# Editing a minibinder against UPF0260 protein DDZ18_09980

The site on UPF0260 protein DDZ18_09980, from Pseudomonadota, poses a mixed chemical problem. A largely nonpolar strand lies between cysteine-bearing loops and a strongly acidic helix, so a binder must accommodate greasy side chains, backbone polar groups and charge together.

Target sequence: MTDERPFYERKTLEEMTSSEWESLCDGCGKCCVLLLVDADDPEERVRRTDVGCRLLDLKTVRCGDYANRHQRVPGCVRLTPENIGQLHWMPDTCAYRLINEGRPLPDWHPLKTGDPDSTRKAGVGVHGTLVSERDVDDADLEDHILE

Starting binder, 75 residues: QSLRELYDEIKSLKKRLDLLKKRIEESGEGVEEAKEILELYKKAVRKAREKAGWQHLYIPIGLMREIEKLIEKNQ

The two are predicted to dock like this:
């Protein structure tokens, strides 16, 4: 038994330890961005915004209260090996999605670079692109639609 | 209050605002009622934001701005 591949190339999501599971997050912050759908659009097209979750630290792109996130933000995703295949709004670069689909991690992923900041340095994350939802009035949400 | 109940409330308030929009455009009447309903609508949207989190937030896009402009024009 000489499988020298890293865990993310040889394990399924179900086989990962909690530490391995948590290390998969690349820190991109894209799942903490508000997404809108026009209730009157029959195609239900998703509109991305530059509005970040109220708990998100905009400079580090880390949750400011990770331990209590589900209590404070009831809609915060709780990813599991069982549900990731159903969450198609998760970013297309998300490691959990990639592993679930049998795809490799990108070359910029912190697990491949050894640099915890490599997602930001590669220009992939939402660093510097967001306003906090705490600073956006409900009437102004639509002004923050990017596309 | 569940996310589904909030979306039902938002839909109901939108219908009322649509009717008020027509009335104001035709007669100028209904501006004060439109202000009241708009505040209820905004409150419901805020509550839906808090519950939806990272999920898609379903709202009528453009409605708040249309009503605000109409109110301002007819004050």
């Amino acid at each position: 038994m000489t499988d020298e591949r890293p865990f993310y190339e040889r394990k399924t999501l179900e086989e990962m330890t909690s530490s391995e599971w948590e290390s998969l997050c690349d820190g991109c912050g894209k799942c903490c961005v508000l997404l809108l759908v026009d209730a009157d659009d029959p195609e239900e097209r998703v509109r991305r915004t530059d509005v970040g979750c109220r708990l998100l630290d905009l400079k580090t792109v880390r949750c400011g209260d990770y331990a209590n996130r589900h209590q404070r933000v009831p809609g915060c995703v709780r990813l599991t090996p069982e549900n990731i295949g159903q969450l198609h709004w998760m970013p297309d670069t998300c490691a959990y999605r990639l592993i679930n689909e049998g795809r490799p991690l990108p070359d910029w992923h912190p697990l491949k670079t050894g640099d915890p900041d490599s997602t930001r340095k590669a220009g992939v994350g939402v660093h510097g692109t967001l306003v906090s939802e705490r600073d956006v009035d409900d009437a102004d949400l639509e002004d923050h639609i990017l596309e | 209050q569940s996310l589904r109940e909030l979306y039902d409330e938002i839909k109901s308030l939108k219908k009322r605002l649509d009717l008020l929009k027509k009335r104001i455009e035709e007669s100028g009447e209904g501006v004060e009622e439109a202000k009241e309903i708009l505040e209820l609508y905004k409150k419901a949207v805020r509550k839906a934001r808090e519950k939806a989190g990272w999920q898609h937030l379903y709202i009528p896009i453009g409605l708040m701005r249309e009503i605000e402009k109409l109110i301002e024009k007819n004050q």

All structures and outcomes here are computed, and none comes from an experiment. Each round edits the binder that ranks best so far, called the reference.

## Round 1: R65Y and E68Y

With R65Y and E68Y, binding is expected to fall sharply relative to the reference. In binder helix 3, R65 forms salt bridges with target D140 and D143, while E68 only grazes target A139. The variant cannot be placed reliably. Lost charge pairing is a plausible cause, but the two edits are not separated.

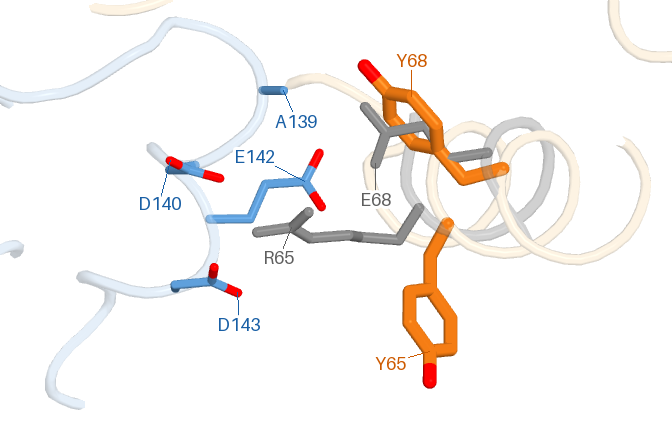
R65Y and E68Y laid onto the earlier pose, with old side chains gray, new ones orange, and target A139, D140, E142 and D143 blue. Here and below, any dashes link polar atoms that lie close in one sampled model; the description keeps to bonds found in a majority of the models.

## Round 2: H56P

Judged against the reference, the H56P variant's predicted hold on the target is much firmer. The loop histidine rests against target L35, V37, V46 and W89, and proline keeps only L35 and W89. Shrinking contacts do not explain the gain. Proline may instead preshape the backbone just before the binder's strand. H56P is carried forward.

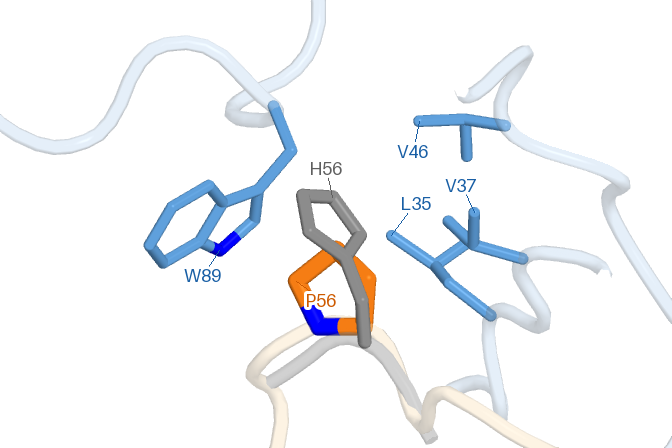
H56P with target L35, V37, V46 and W89.

## Round 3: Y58N

The model's output for Y58N is impaired binding. On the binder's strand, tyrosine lies against target V37 and E44, whereas asparagine meets V37 and A39. The small amide probably covers this surface less well than the ring. Y58 stays.

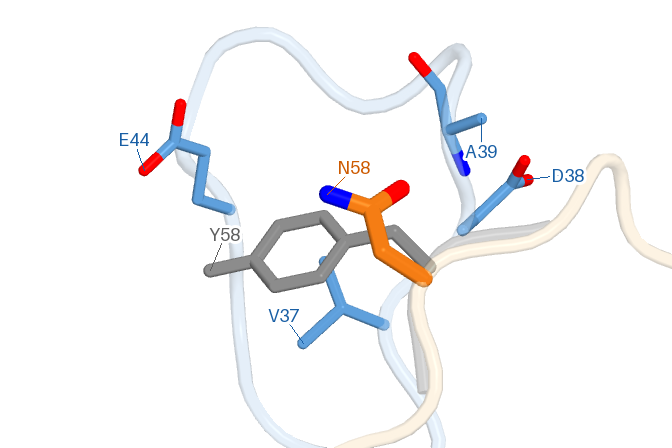
Y58N with target V37, D38, A39 and E44.

## Round 4: Q55V and I61W

For Q55V with I61W, the predicted consequence for complex formation is a large loss. In the loops flanking the binder's strand, Q55 touches target W89, while I61 packs against target D38, E142 and I145 and makes a backbone hydrogen bond to D38. No dependable arrangement emerges for the variant. Tryptophan may be too bulky here, though valine could share the blame. Neither edit is kept.

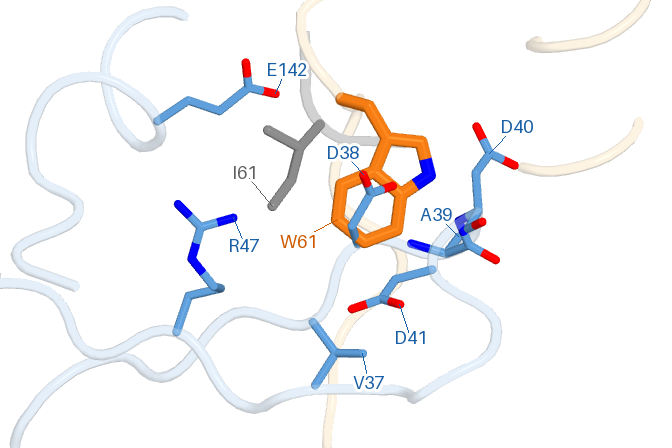
I61W laid onto the earlier pose, near target D38, R47 and E142.

## Round 5: W54L

The predicted binding outlook for W54L is positive. The loop tryptophan contacts target C76, V77, L79, W89 and M90. Leucine settles instead among target C32, C53, V73, G75 and C76, adding a backbone hydrogen bond with P74. A smaller side chain seems to fit the cysteine cluster better. W54L joins the reference.

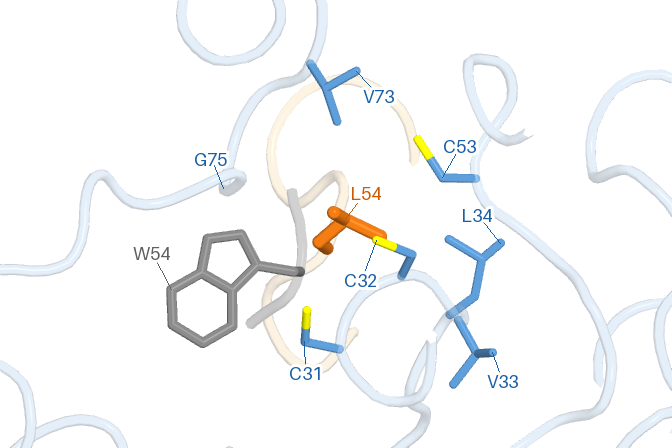
W54L with target C31, C32, C53, V73 and G75.

## Round 6: K51W and P56M

Once K51W and P56M are introduced, binding is expected to decrease. In binder helix 2, K51 only brushes target P74, while tryptophan packs against it and bonds backbone to backbone with target G75. Methionine adds target V37 to proline's current partners, L35, V46 and W89. However, binder L54 loses target V73 and its bond with P74. That shift, or the loss of proline's rigidity, may outweigh the additions. Both edits are dropped.

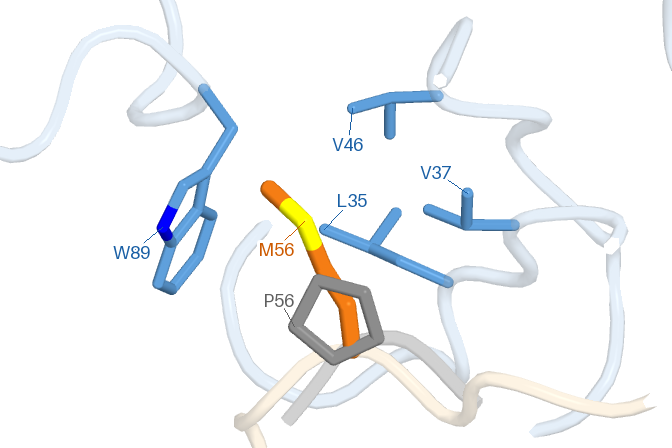
P56M with target L35, V37, V46 and W89.

## Round 7: M64R

Against the reference, the modelled hold of M64R is neither firmer nor looser. Methionine in helix 3 touches target A139. Arginine hydrogen-bonds to that residue's backbone and forms salt bridges with target D140, E142 and D143. Meanwhile, binder R46 trades target D138 for D137, and binder R49 loses its bonds to the target backbone, so the changes may cancel. M64 stays.

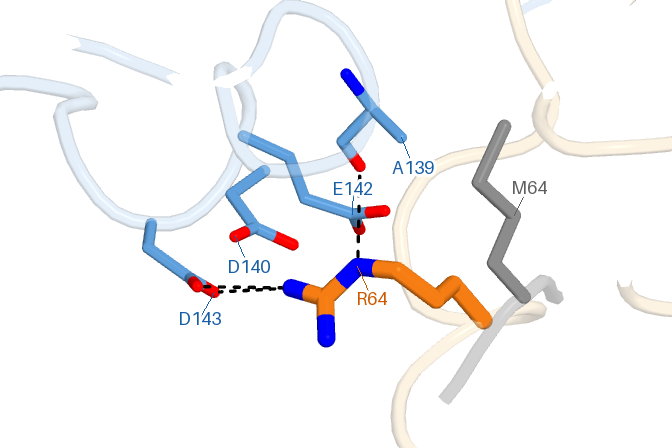
M64R with target A139, D140, E142 and D143.

## Round 8: I61K

For I61K, the model returns essentially unaltered binding. Lysine keeps the backbone hydrogen bond to target D38 but gives up isoleucine's packing against D38 and E142. Positive charge near these acids may compensate, although no salt bridge appears. The edit is not retained.

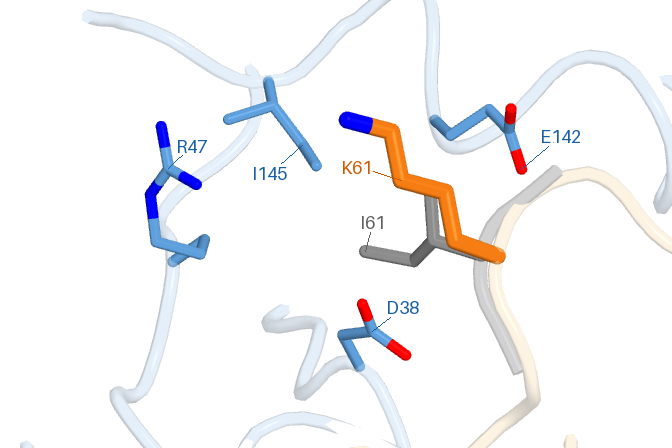
I61K with target D38, R47, E142 and I145.

## Round 9: G62K

G62K makes no appreciable difference to predicted complex formation. Glycine and lysine at this loop position both make a backbone hydrogen bond to target E142, and the added side chain finds no partner. G62 stays.

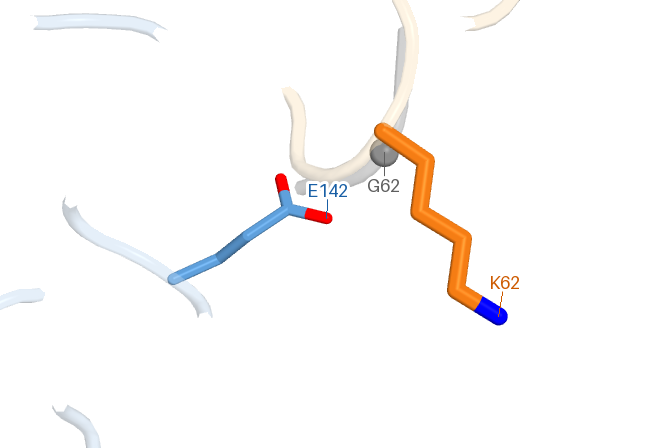
G62K with target E142.

## Round 10: M64L

The computed binding outlook for M64L is neutral. Leucine rests on target A139 as methionine does. Binder Y58 gains a hydrogen bond to target E44, while binder R49, P60 and I61 shed some packing. Position 64 appears tolerant, and the reference is unchanged.

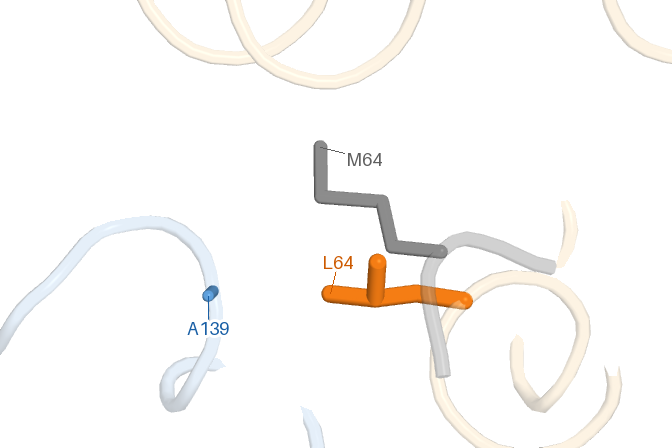
M64L with target A139.

## Round 11: Q55Y and I61L

With Q55Y and I61L in place, binding is expected to increase. Q55 touches only target G75, whereas tyrosine also reaches V77 and W89. L61 preserves isoleucine's contacts with target D38 and E142, and the backbone bond of binder L54 moves from target P74 to G75. Aromatic coverage of a nonpolar patch could explain the gain, but neither edit is tested alone here. Both are carried forward.

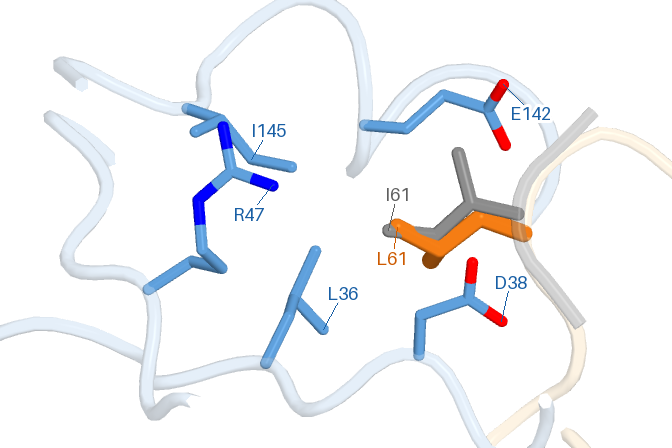
I61L with target L36, D38, R47, E142 and I145.

## Round 12: Y55K

Compared with the reference, Y55K has a looser predicted hold. Lysine retains target G75 but loses V77 and W89, and the backbone bond of binder L54 returns to target P74. This suggests that the tyrosine ring contributes in its own right. Y55 stays.

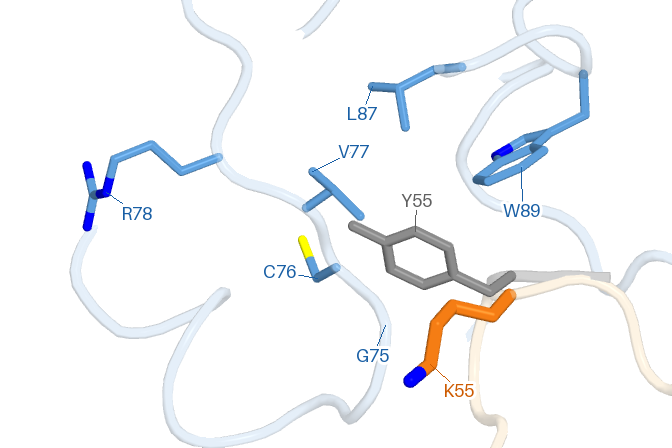
Y55K with target G75, V77, L87 and W89.

## Round 13: L54H

Modelling L54H gives about the same binding. Histidine reproduces leucine's packing against target C32, C53 and C76 and its backbone bond with G75. Since both outrank tryptophan's earlier showing, directly or by inference, size may matter more here than hydrophobicity. L54 stays.

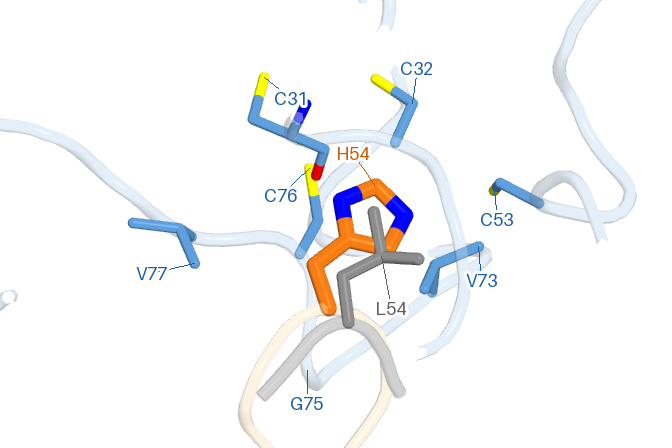
L54H with target C32, C53, G75 and C76.

## Round 14: L61Q

The computed consequence of L61Q for complex formation is a large loss. Leucine lies against target D38 and E142, while the glutamine variant has no trustworthy placement. Given that lysine is tolerated, a neutral amide may fail because it offers neither nonpolar packing nor complementary charge. L61 stays.

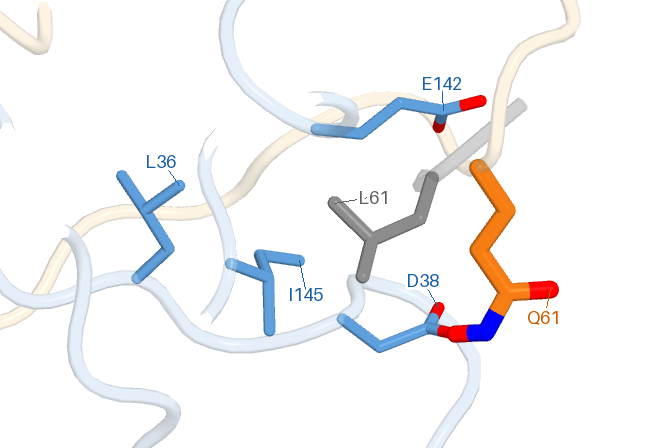
L61Q with target L36, D38, E142 and I145.

## Round 15: L57P

The predicted binding outlook for L57P is strongly negative. On the binder's strand, L57 pairs its backbone with target L35 and V37 and packs against L36. Proline keeps the L36 and V37 contacts but, lacking an amide hydrogen, loses the bond to L35. Broken strand pairing probably drives the decline, and binder K14 also loses its salt bridge with target D40. The edit is dropped.

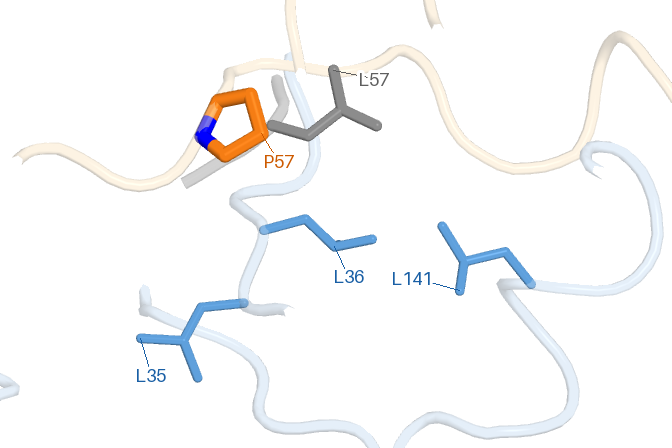
L57P with target L35, L36 and L141.

## Round 16: P56L and L61H

Once P56L and L61H are made, binding is expected to drop steeply. Proline sits against target L35, V46 and W89, but leucine merely skims L35, L36 and V37. Histidine keeps target E142 while losing both packing and the backbone bond with D38. Binder L54 also loses its bond with target G75. Both loops flanking the strand appear disturbed, with each edit's share unknown. Neither is kept.

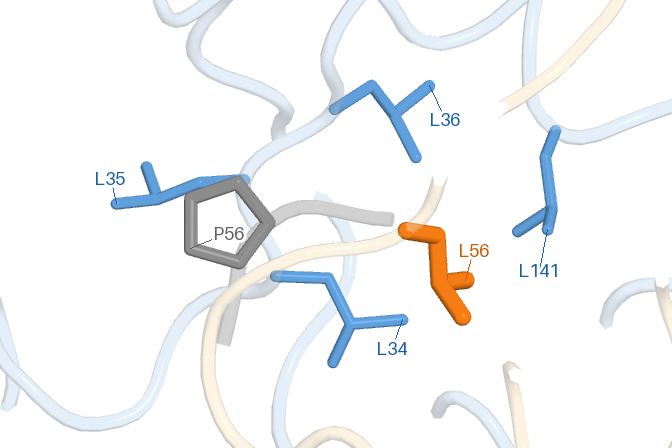
P56L, with the old binder laid onto the new pose, near target L34, L35, L36 and L141.

## Round 17: L57I

Judged against the reference, the modelled hold of L57I is looser. Isoleucine keeps the backbone bonds with target L35 and V37 and the packing against L36, so local contacts do not explain the result. Elsewhere, binder V45 leaves target D138 and binder R49 gains a salt bridge with target E133. Branching closer to the backbone may fit less comfortably. L57 stays.

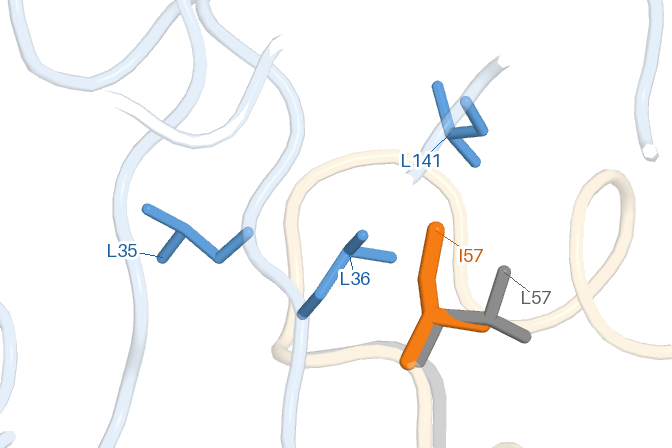
L57I with target L35, L36 and L141.

## The design with W54L, Q55Y, H56P and I61L

The best design overall carries these four edits. It is predicted to bind far better than the start, with a confidently modelled interface.

Final binder: QSLRELYDEIKSLKKRLDLLKKRIEESGEGVEEAKEILELYKKAVRKAREKAGLYPLYIPLGLMREIEKLIEKNQ

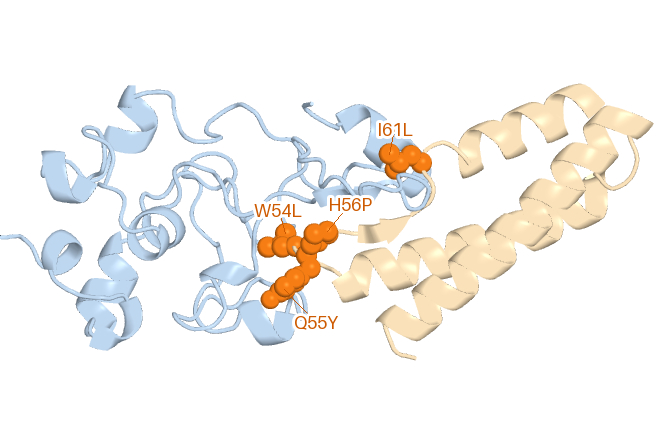
The final complex, with the target pale blue, the binder pale orange and the side chains that differ from the start as orange spheres.

## What this target wants from a binder

The predictions favor a short binder strand, positions 57 to 59, whose backbone pairs with target L35, V37 and A39. Leucine is preferred to isoleucine at 57, and tyrosine to asparagine at 58.

In the preceding binder loop, they favor a medium-sized leucine or histidine at 54 against the target's cysteines, tyrosine at 55 over target V77 and W89, and proline at 56. After the strand, position 61 suits leucine or isoleucine and tolerates lysine, while 62 and 64 accept the substitutions tried. Around this core, binder K14, R49 and R65 supply positive charge to target D40, D138, and D140 with D143, respectively.

The predictions argue against proline at 57, glutamine at 61, tryptophan at 54 and lysine at 55. Replacing R65, putting leucine or methionine at 56, or placing an aromatic ring at 61 also looks unfavorable, though that evidence comes only from paired edits. Overall, backbone pairing and side-chain fit appear to matter more for predicted binding than simply adding contacts.